Side-chain swaps in a minibinder against a DUF2958 protein

The target is a DUF2958 domain-containing protein from Sphingobium.

Target sequence: MDYTEVIRPADLALLEANWTEQLKVKGTNGEMDLTPVVKIFSPIGSATILVTEKDPDSGLSFGIVDLGFGSPEMGYLDLEEVLSVKLPGGLRMEQDLYWKADKTLSQYASEARRLQHLRA

Starting binder sequence: LINFGLSYAARTGDDELFEEAKKHSEKFVKKHKGTEAGDIAAETLKKAKNPEEFKKFLEYLKKNQ

In silico complex, binder last:
Amino acid sequence: MDYTEVIRPADLALLEANWTEQLKVKGTNGEMDLTPVVKIFSPIGSATILVTEKDPDSGLSFGIVDLGFGSPEMGYLDLEEVLSVKLPGGLRMEQDLYWKADKTLSQYASEARRLQHLRA
Amino acid sequence: LINFGLSYAARTGDDELFEEAKKHSEKFVKKHKGTEAGDIAAETLKKAKNPEEFKKFLEYLKKNQ
Repeated sequence: MDYTEVIRPADLALLEANWTEQLKVKGTNGEMDLTPVVKIFSPIGSATILVTEKDPDSGLSFGIVDLGFGSPEMGYLDLEEVLSVKLPGGLRMEQDLYWKADKTLSQYASEARRLQHLRA
Repeated sequence: LINFGLSYAARTGDDELFEEAKKHSEKFVKKHKGTEAGDIAAETLKKAKNPEEFKKFLEYLKKNQ
């Protein structure tokens, strides 16, 4: 899959750099609470995804997903799947090009758990 | 592992999307064979027989969080 069809190349590079740096400290006290790099959203409905890191080899990613059904969840996700979903009317998931994170991932997750909704 | 495609399709009632998500999950299981993510995906795929069964699985998970 060509991730640059949806995500700006500079943002993909940062997602992959984040994964590489996190891998060095995974399972230690040095694990980073990264600031999300991209917001991916559905142009129909309210599905919203924030992503902090992406494996350059496999595409396995980490972030927070709110499908719009009151169950926001933080964890690993298959970014290729997310970007490959065919929505009604020929629509697809899109990057919010003007969005910038104002919280770390854990802060987004804590707020989303309390609100039962990802506010981004 | 968050199962975006299966969950979204099941909750929106899009049967065609659900079948596409199942095919994607099968590829993911093969690509990640021998990893925790792959094992979780394989287990989840067993619950994705049809959209109704998968929705029951999602509700079970929510109740047991």

All structures and binding changes here come from a computational model judging predicted interfaces, not from measurements.

1. What do R11M in the binder's first helix and L17Y in its second do to the starting design? Prediction: the pair is computed to be unfavorable. Methionine lies against target F69 as arginine did, and tyrosine takes over leucine's contact with target V85, so neither finds a new partner. Elsewhere, binder K62 loses its hydrogen bond to target S71. The starting design remains the template, the best design so far, on which the next round builds.

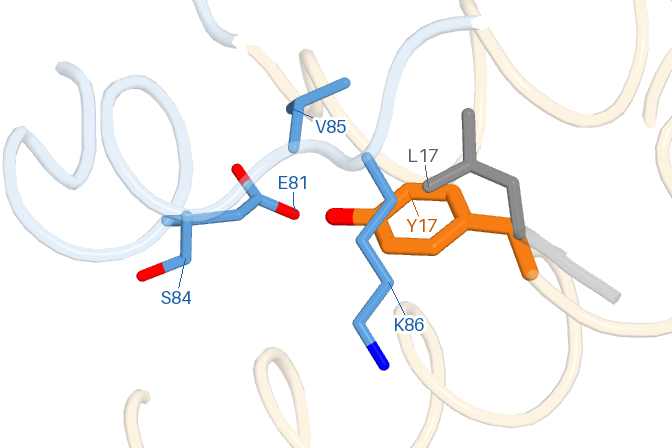
Binder swap L17Y beside target E81, S84, V85 and K86, with the old side chain in gray, the new one in orange and target residues in blue. Throughout, dashed lines are the polar contacts of just the one model drawn; some don't hold up in repeat predictions, and the text doesn't count them.

2. How does lysine fare at the same two positions, as R11K and L17K? Prediction: the design scores far below the template. The model cannot place this binder reliably, leaving no new contacts to read. The original residues rest on target F69 and V85, both nonpolar, so lysine's charge may be a poor match, especially where it replaces leucine.

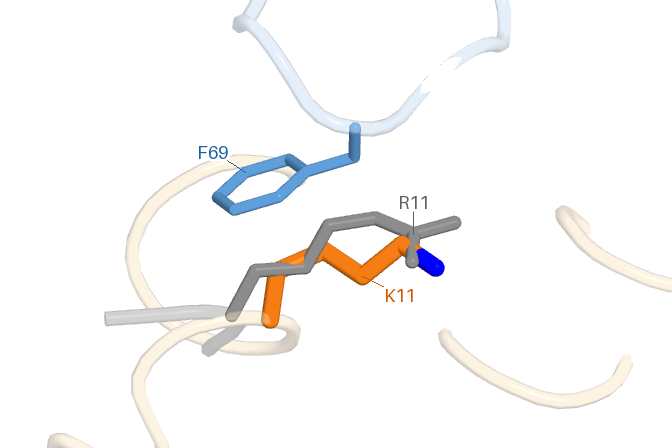
Binder swap R11K near target F69.

3. What happens with R11Y alone? Prediction: computed affinity rises. The old and new side chains both meet target F69, so the gain probably lies in the quality of that contact. An aromatic ring offers phenylalanine a broad, flat surface, without arginine's charge and with less flexibility to give up. Y11 joins the template.

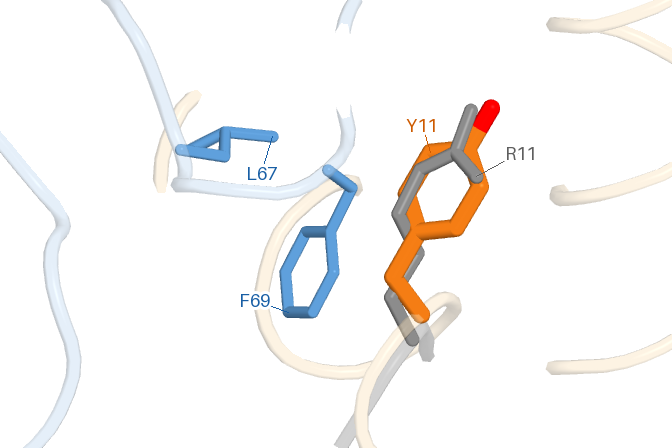
Binder swap R11Y with target L67 and F69.

4. What follows from L1Y at the binder's N-terminus together with F4W in its first helix? Prediction: modelled affinity falls sharply. Y1 keeps leucine's contacts with target Y76 and L77 and adds L60 and D78. W4 occupies the same hydrophobic pocket as phenylalanine, lined by target I49, V65, L67, V82, V85 and M93, while binder I2 loses touch with target M74. These contacts hardly explain so large a drop, though the bigger rings may strain the fit.

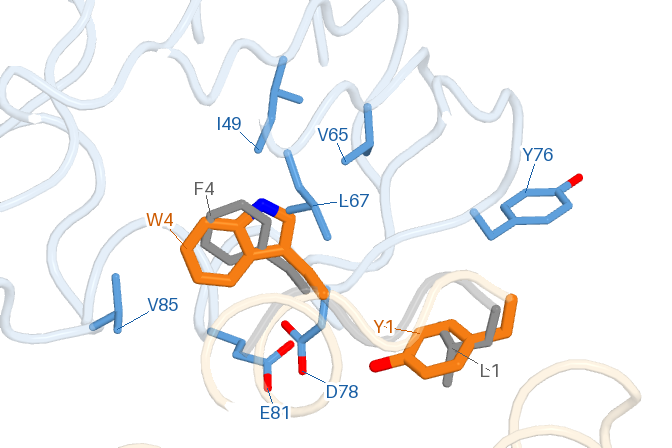
Binder swaps F4W and L1Y among target I49, V65, L67, Y76, D78 and V85.

5. Does shortening a second-helix side chain with L17A matter? Prediction: the swap is computed to be unfavorable. Leucine reaches target V85, whereas alanine makes no lasting contact with the target. Since nothing else is swapped, this small hydrophobic contact appears to be worth keeping, and L17 stays.

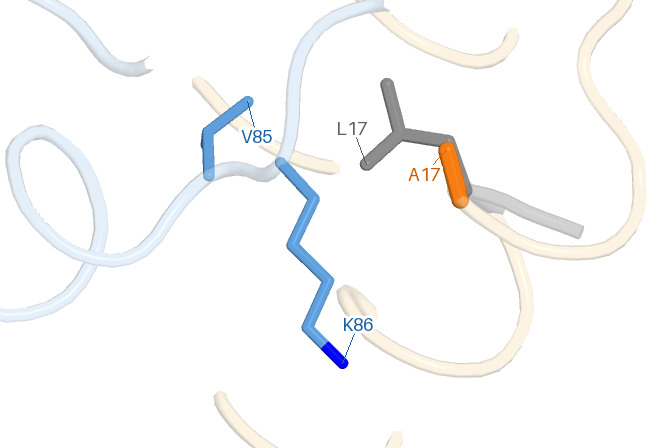
Binder swap L17A next to target V85 and K86.

6. How does the first helix respond to F4Y with L6Q? Prediction: this variant scores far below the template, and its position on the target is too uncertain to interpret. In the template, binder L6 only grazes target E81, while binder F4 fills the hydrophobic pocket. Burying a tyrosine hydroxyl there without a hydrogen-bond partner could be costly, but the round does not separate the two swaps.

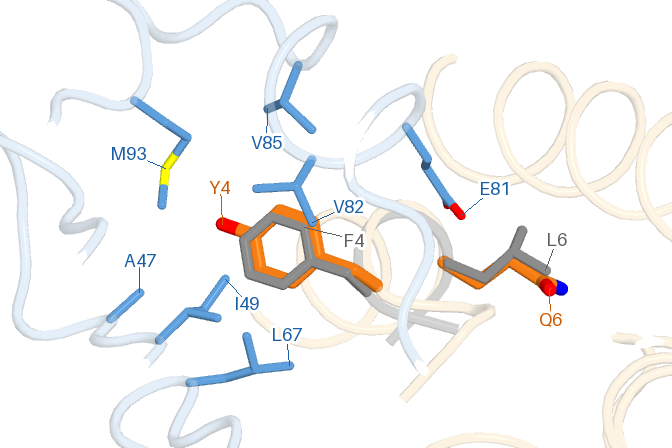
Binder swaps F4Y and L6Q with target I49, L67, E81, V82, V85 and M93.

7. What is the effect of H24E in the second helix? Prediction: expected affinity falls. Histidine hydrogen-bonds to target D78 and to the backbone of E81, and also lies against E80 and E81. Glutamate retains only the packing on E81. Besides losing those bonds, it brings a negative charge to an acidic stretch of the target, which probably repels it.

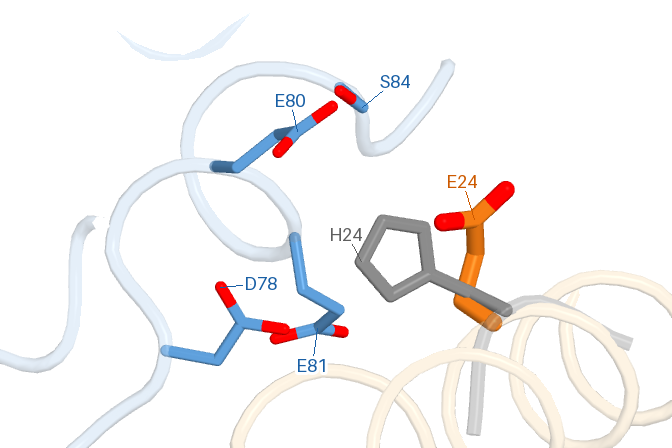
Binder swap H24E near target D78, E80, E81 and S84.

8. What comes of L1M and I2V in the N-terminal loop, combined with A37P in the third helix? Prediction: the trio is computed to be favorable. Binder residue 1 moves its packing from target Y76 and L77 to V65, L67 and E73, and forms a backbone hydrogen bond with Y76. Binder V2 keeps its own backbone bond to Y76 and now leans on that residue, leaving isoleucine's other partners. Where alanine only brushed target L60, proline sits against both L60 and Y76, and binder H32 also reaches L60. Better coverage of this nonpolar surface may help, though no single swap can be credited. All three enter the template.

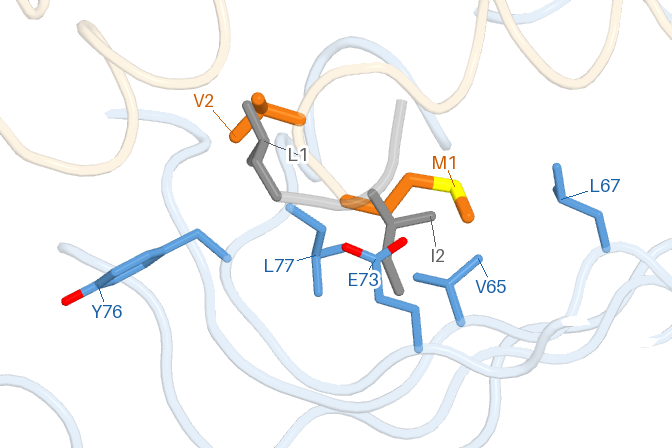
Binder swaps L1M and I2V, with the old binder laid onto the new pose, beside target V65, L67, E73, Y76 and L77.

9. Where do L6Y in the first helix and A21H and H32K in the second leave the design? Prediction: it scores far below the template. No dependable bound arrangement emerges, so the cause is uncertain. Before the swaps, binder L6 and A21 just skim target E81, and binder H32 rests on target L60. Larger residues may crowd the first two sites, or lysine may suit the leucine surface poorly.

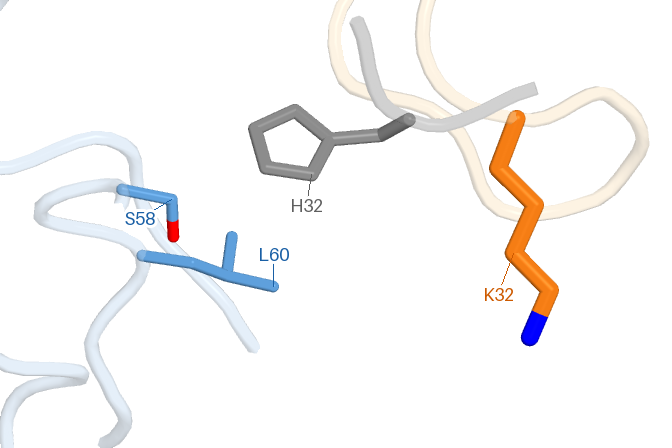
Binder swap H32K with target S58 and L60.

10. What if V2F in the N-terminal loop accompanies G5R and Y8M in the first helix? Prediction: computed affinity falls steeply. F2 keeps the backbone bond to target Y76 and reaches V65, L67 and L77. R5 retains glycine's backbone bond to target E81, adding a salt bridge to it and hydrogen bonding to S84. However, M8 trades target L67 and L87 for F69, and the whole binder shifts, parting binder F4 from target V65 and binder L17 from target V85. The new polar contacts apparently cannot make up for the disturbed hydrophobic packing.

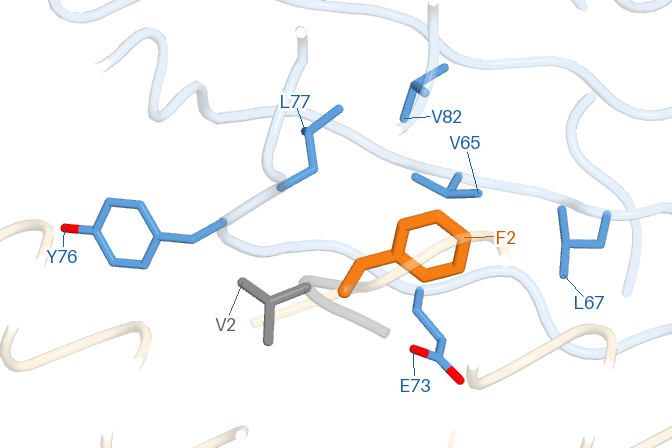
Binder swap V2F among target V65, L67, E73, Y76, L77 and V82.

11. How do Y11M in the first helix and F28I in the second compare with the template? Prediction: together they are computed to be strongly unfavorable. M11 still touches target F69, though without a ring. I28 keeps target D78 but exchanges L60 for E81. Binder L17 also loses target V85, and binder H24 its hydrogen bond to target D78, despite some gains elsewhere. Both aromatic rings may matter, but their shares cannot be told apart.

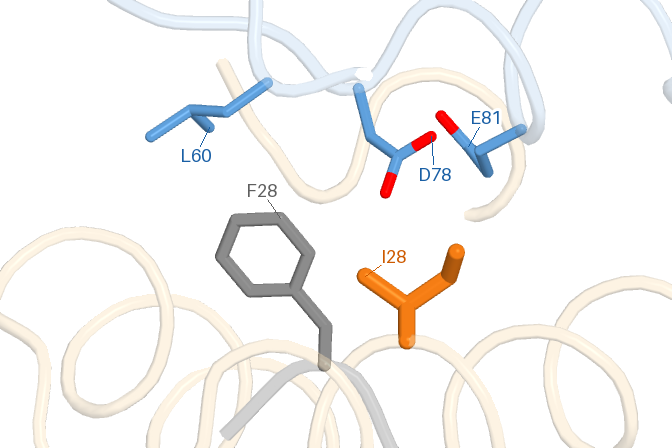
Binder swap F28I beside target L60, D78 and E81.

12. What results from L6F and Y8W in the first helix, plus K62R in the fourth? Prediction: modelled affinity falls by a wide margin. W8 keeps tyrosine's contacts with target L67 and L87 and adds A47 and V85. Neither F6 nor R62 engages the target steadily, and lysine's hydrogen bond to the backbone of target F69 disappears. Binder F4 loses target M93, binder L17 loses V85, and binder H24 no longer hydrogen-bonds to D78. Tryptophan may be gaining its contacts at its neighbors' expense.

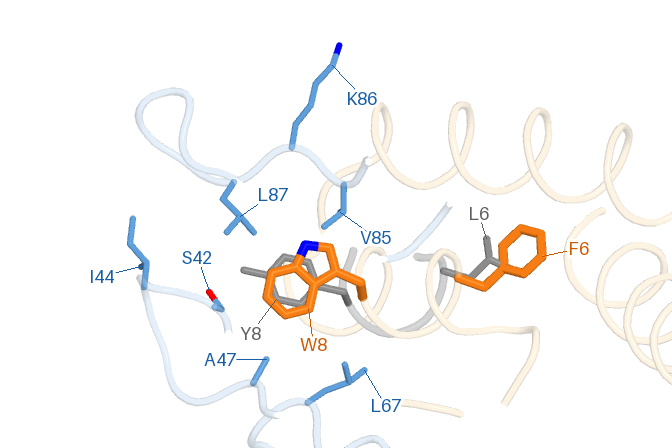
Binder swaps Y8W and L6F with target A47, L67, V85, K86 and L87.

13. What do two nonpolar replacements, H24F in the second helix and K62L in the fourth, bring? Prediction: the design scores below the template. F24 lies along target E80, E81 and S84 but cannot make histidine's hydrogen bond to D78. L62 touches target S71, while lysine's bond to the F69 backbone is gone. Both swaps exchange hydrogen bonding for nonpolar contact with polar residues, which is probably a poor trade.

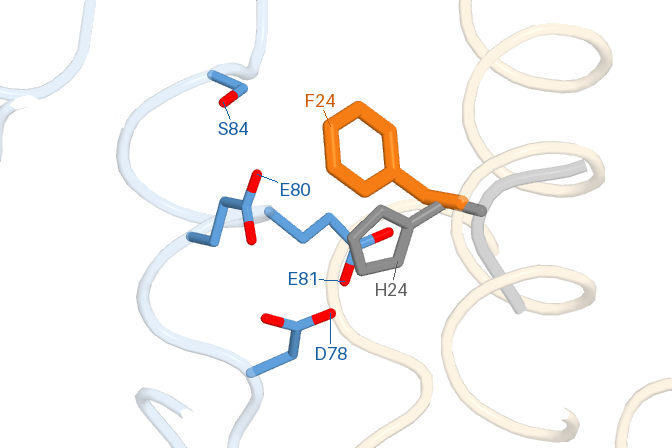
Binder swap H24F near target D78, E80, E81 and S84.

14. How does the first helix fare with F4V and Y11W? Prediction: the combination is computed to be unfavorable. Valine reaches only target V65 and V82, giving up phenylalanine's contacts with I49, L67, V85 and M93. W11 stays on target F69, as tyrosine did, and binder M1 moves over to target Y76 and L77. An underfilled pocket is a plausible cause, although tryptophan's own effect is unknown.

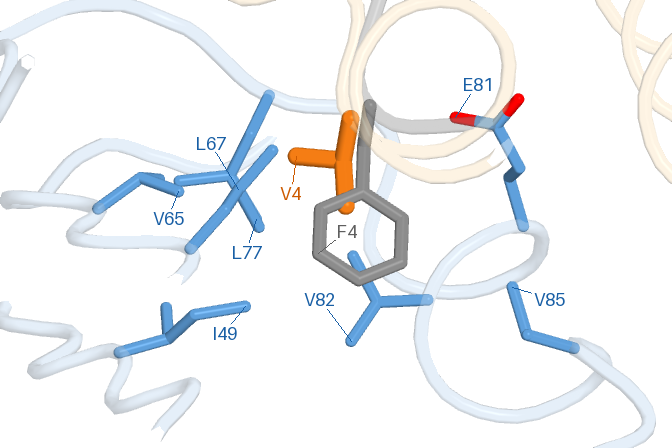
Binder swap F4V among target I49, V65, L67, V82 and V85.

15. Do I40K in the third helix and Q65R at the C-terminus make a difference? Prediction: expected affinity rises. Position 40 has no stable target contact before or after, and R65 only brushes target S71 and P72, where glutamine had no steady partner. Meanwhile, binder M1 leaves target V65, L67 and E73 for Y76 and L77, and binder V2 picks up V65. The same rearrangement appears in round 14, so the contacts do not clearly explain the gain. Both swaps are carried into the template.

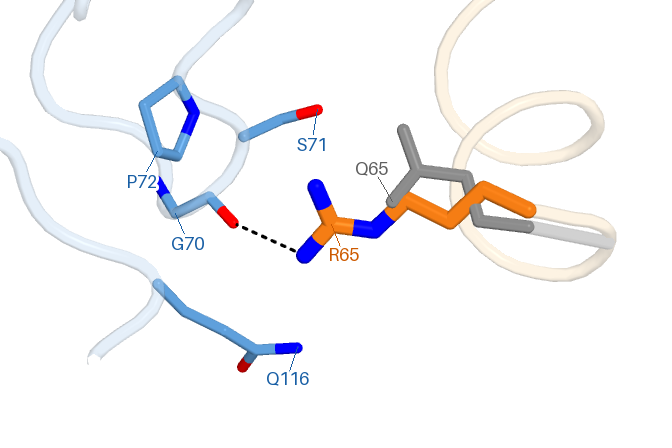
Binder swap Q65R with target G70, S71, P72 and Q116.

16. What happens when M1L, V2I and P37A restore the starting residues at those positions? Prediction: the result scores far below the template. L1 meets target Y76 and L77 just as methionine does, and I2 keeps valine's contacts while adding target M74 and G75. A37, however, loses target Y76 and scarcely reaches L60, and binder H32 comes away from L60 too. The lost contacts hint that proline matters, but again the three swaps travel together.

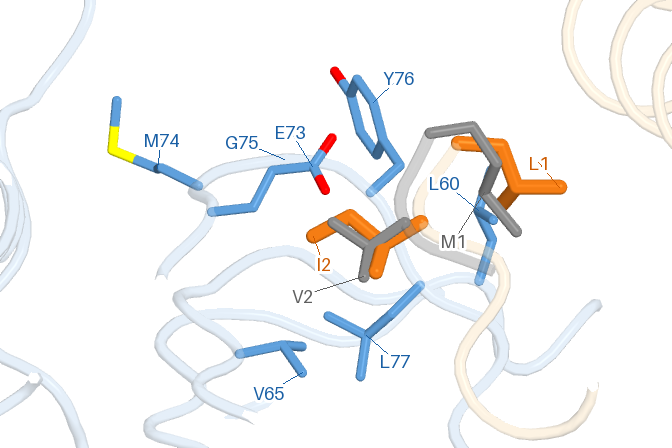
Binder swaps V2I and M1L beside target V65, E73, M74, G75, Y76 and L77.

17. What does exchanging one positive residue for another, K31R in the second helix, do? Prediction: the swap is computed to be unfavorable. Like lysine, arginine hydrogen-bonds to the backbone of target D57 and rests against S58. The contacts offer no reason for the difference, and the template keeps K31.

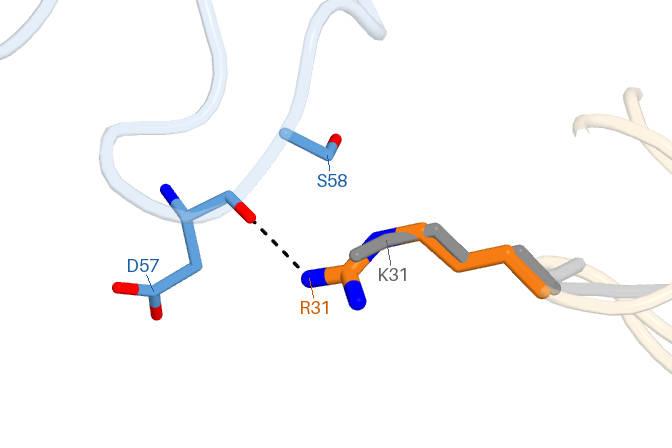
Binder swap K31R next to target D57 and S58.

The best design overall is the template from round 15, carrying L1M, I2V, R11Y, A37P, I40K and Q65R. Its predicted affinity is far above that of the starting design, and its interface is modelled with confidence.

Final binder sequence: MVNFGLSYAAYTGDDELFEEAKKHSEKFVKKHKGTEPGDKAAETLKKAKNPEEFKKFLEYLKKNR

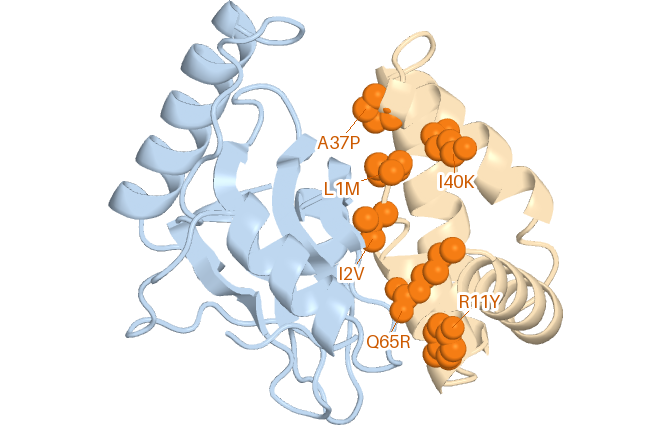
The whole final complex, with the target in pale blue, the binder in pale orange and the side chains that differ from the start as orange spheres.

Against this target, the predictions favor a hydrophobic center with closely matched side-chain sizes. Binder F4 fills the pocket formed by target I49, V65, L67, V82, V85 and M93, and designs with valine, tyrosine or tryptophan there all score lower, though each carries another swap. Around it, the favored binder residues are Y8 on target L67 and L87, aromatic Y11 on target F69, and L17, long enough to reach target V85. Single swaps support the choices at 11 and 17.

Along the target's strands, the predictions favor binder M1, V2 and P37 as a set, with residue 2 bonding backbone to backbone with target Y76, and binder F28, H32 and P37 covering target L60. At the polar edge, they prefer binder H24 beside the acidic target D78 and E81, and lysine over arginine at binder position 31. Binder K40 and R65 help as a pair, for reasons that remain unclear.

The predictions discourage a negative charge at binder position 24 and a shortened side chain at 17. With less certainty, because the swaps come in groups, they also discourage bulkier residues at binder positions 5, 6 and 8, and the loss of the ring at 28. Added contacts are not favored when they come at the cost of the existing hydrophobic fit.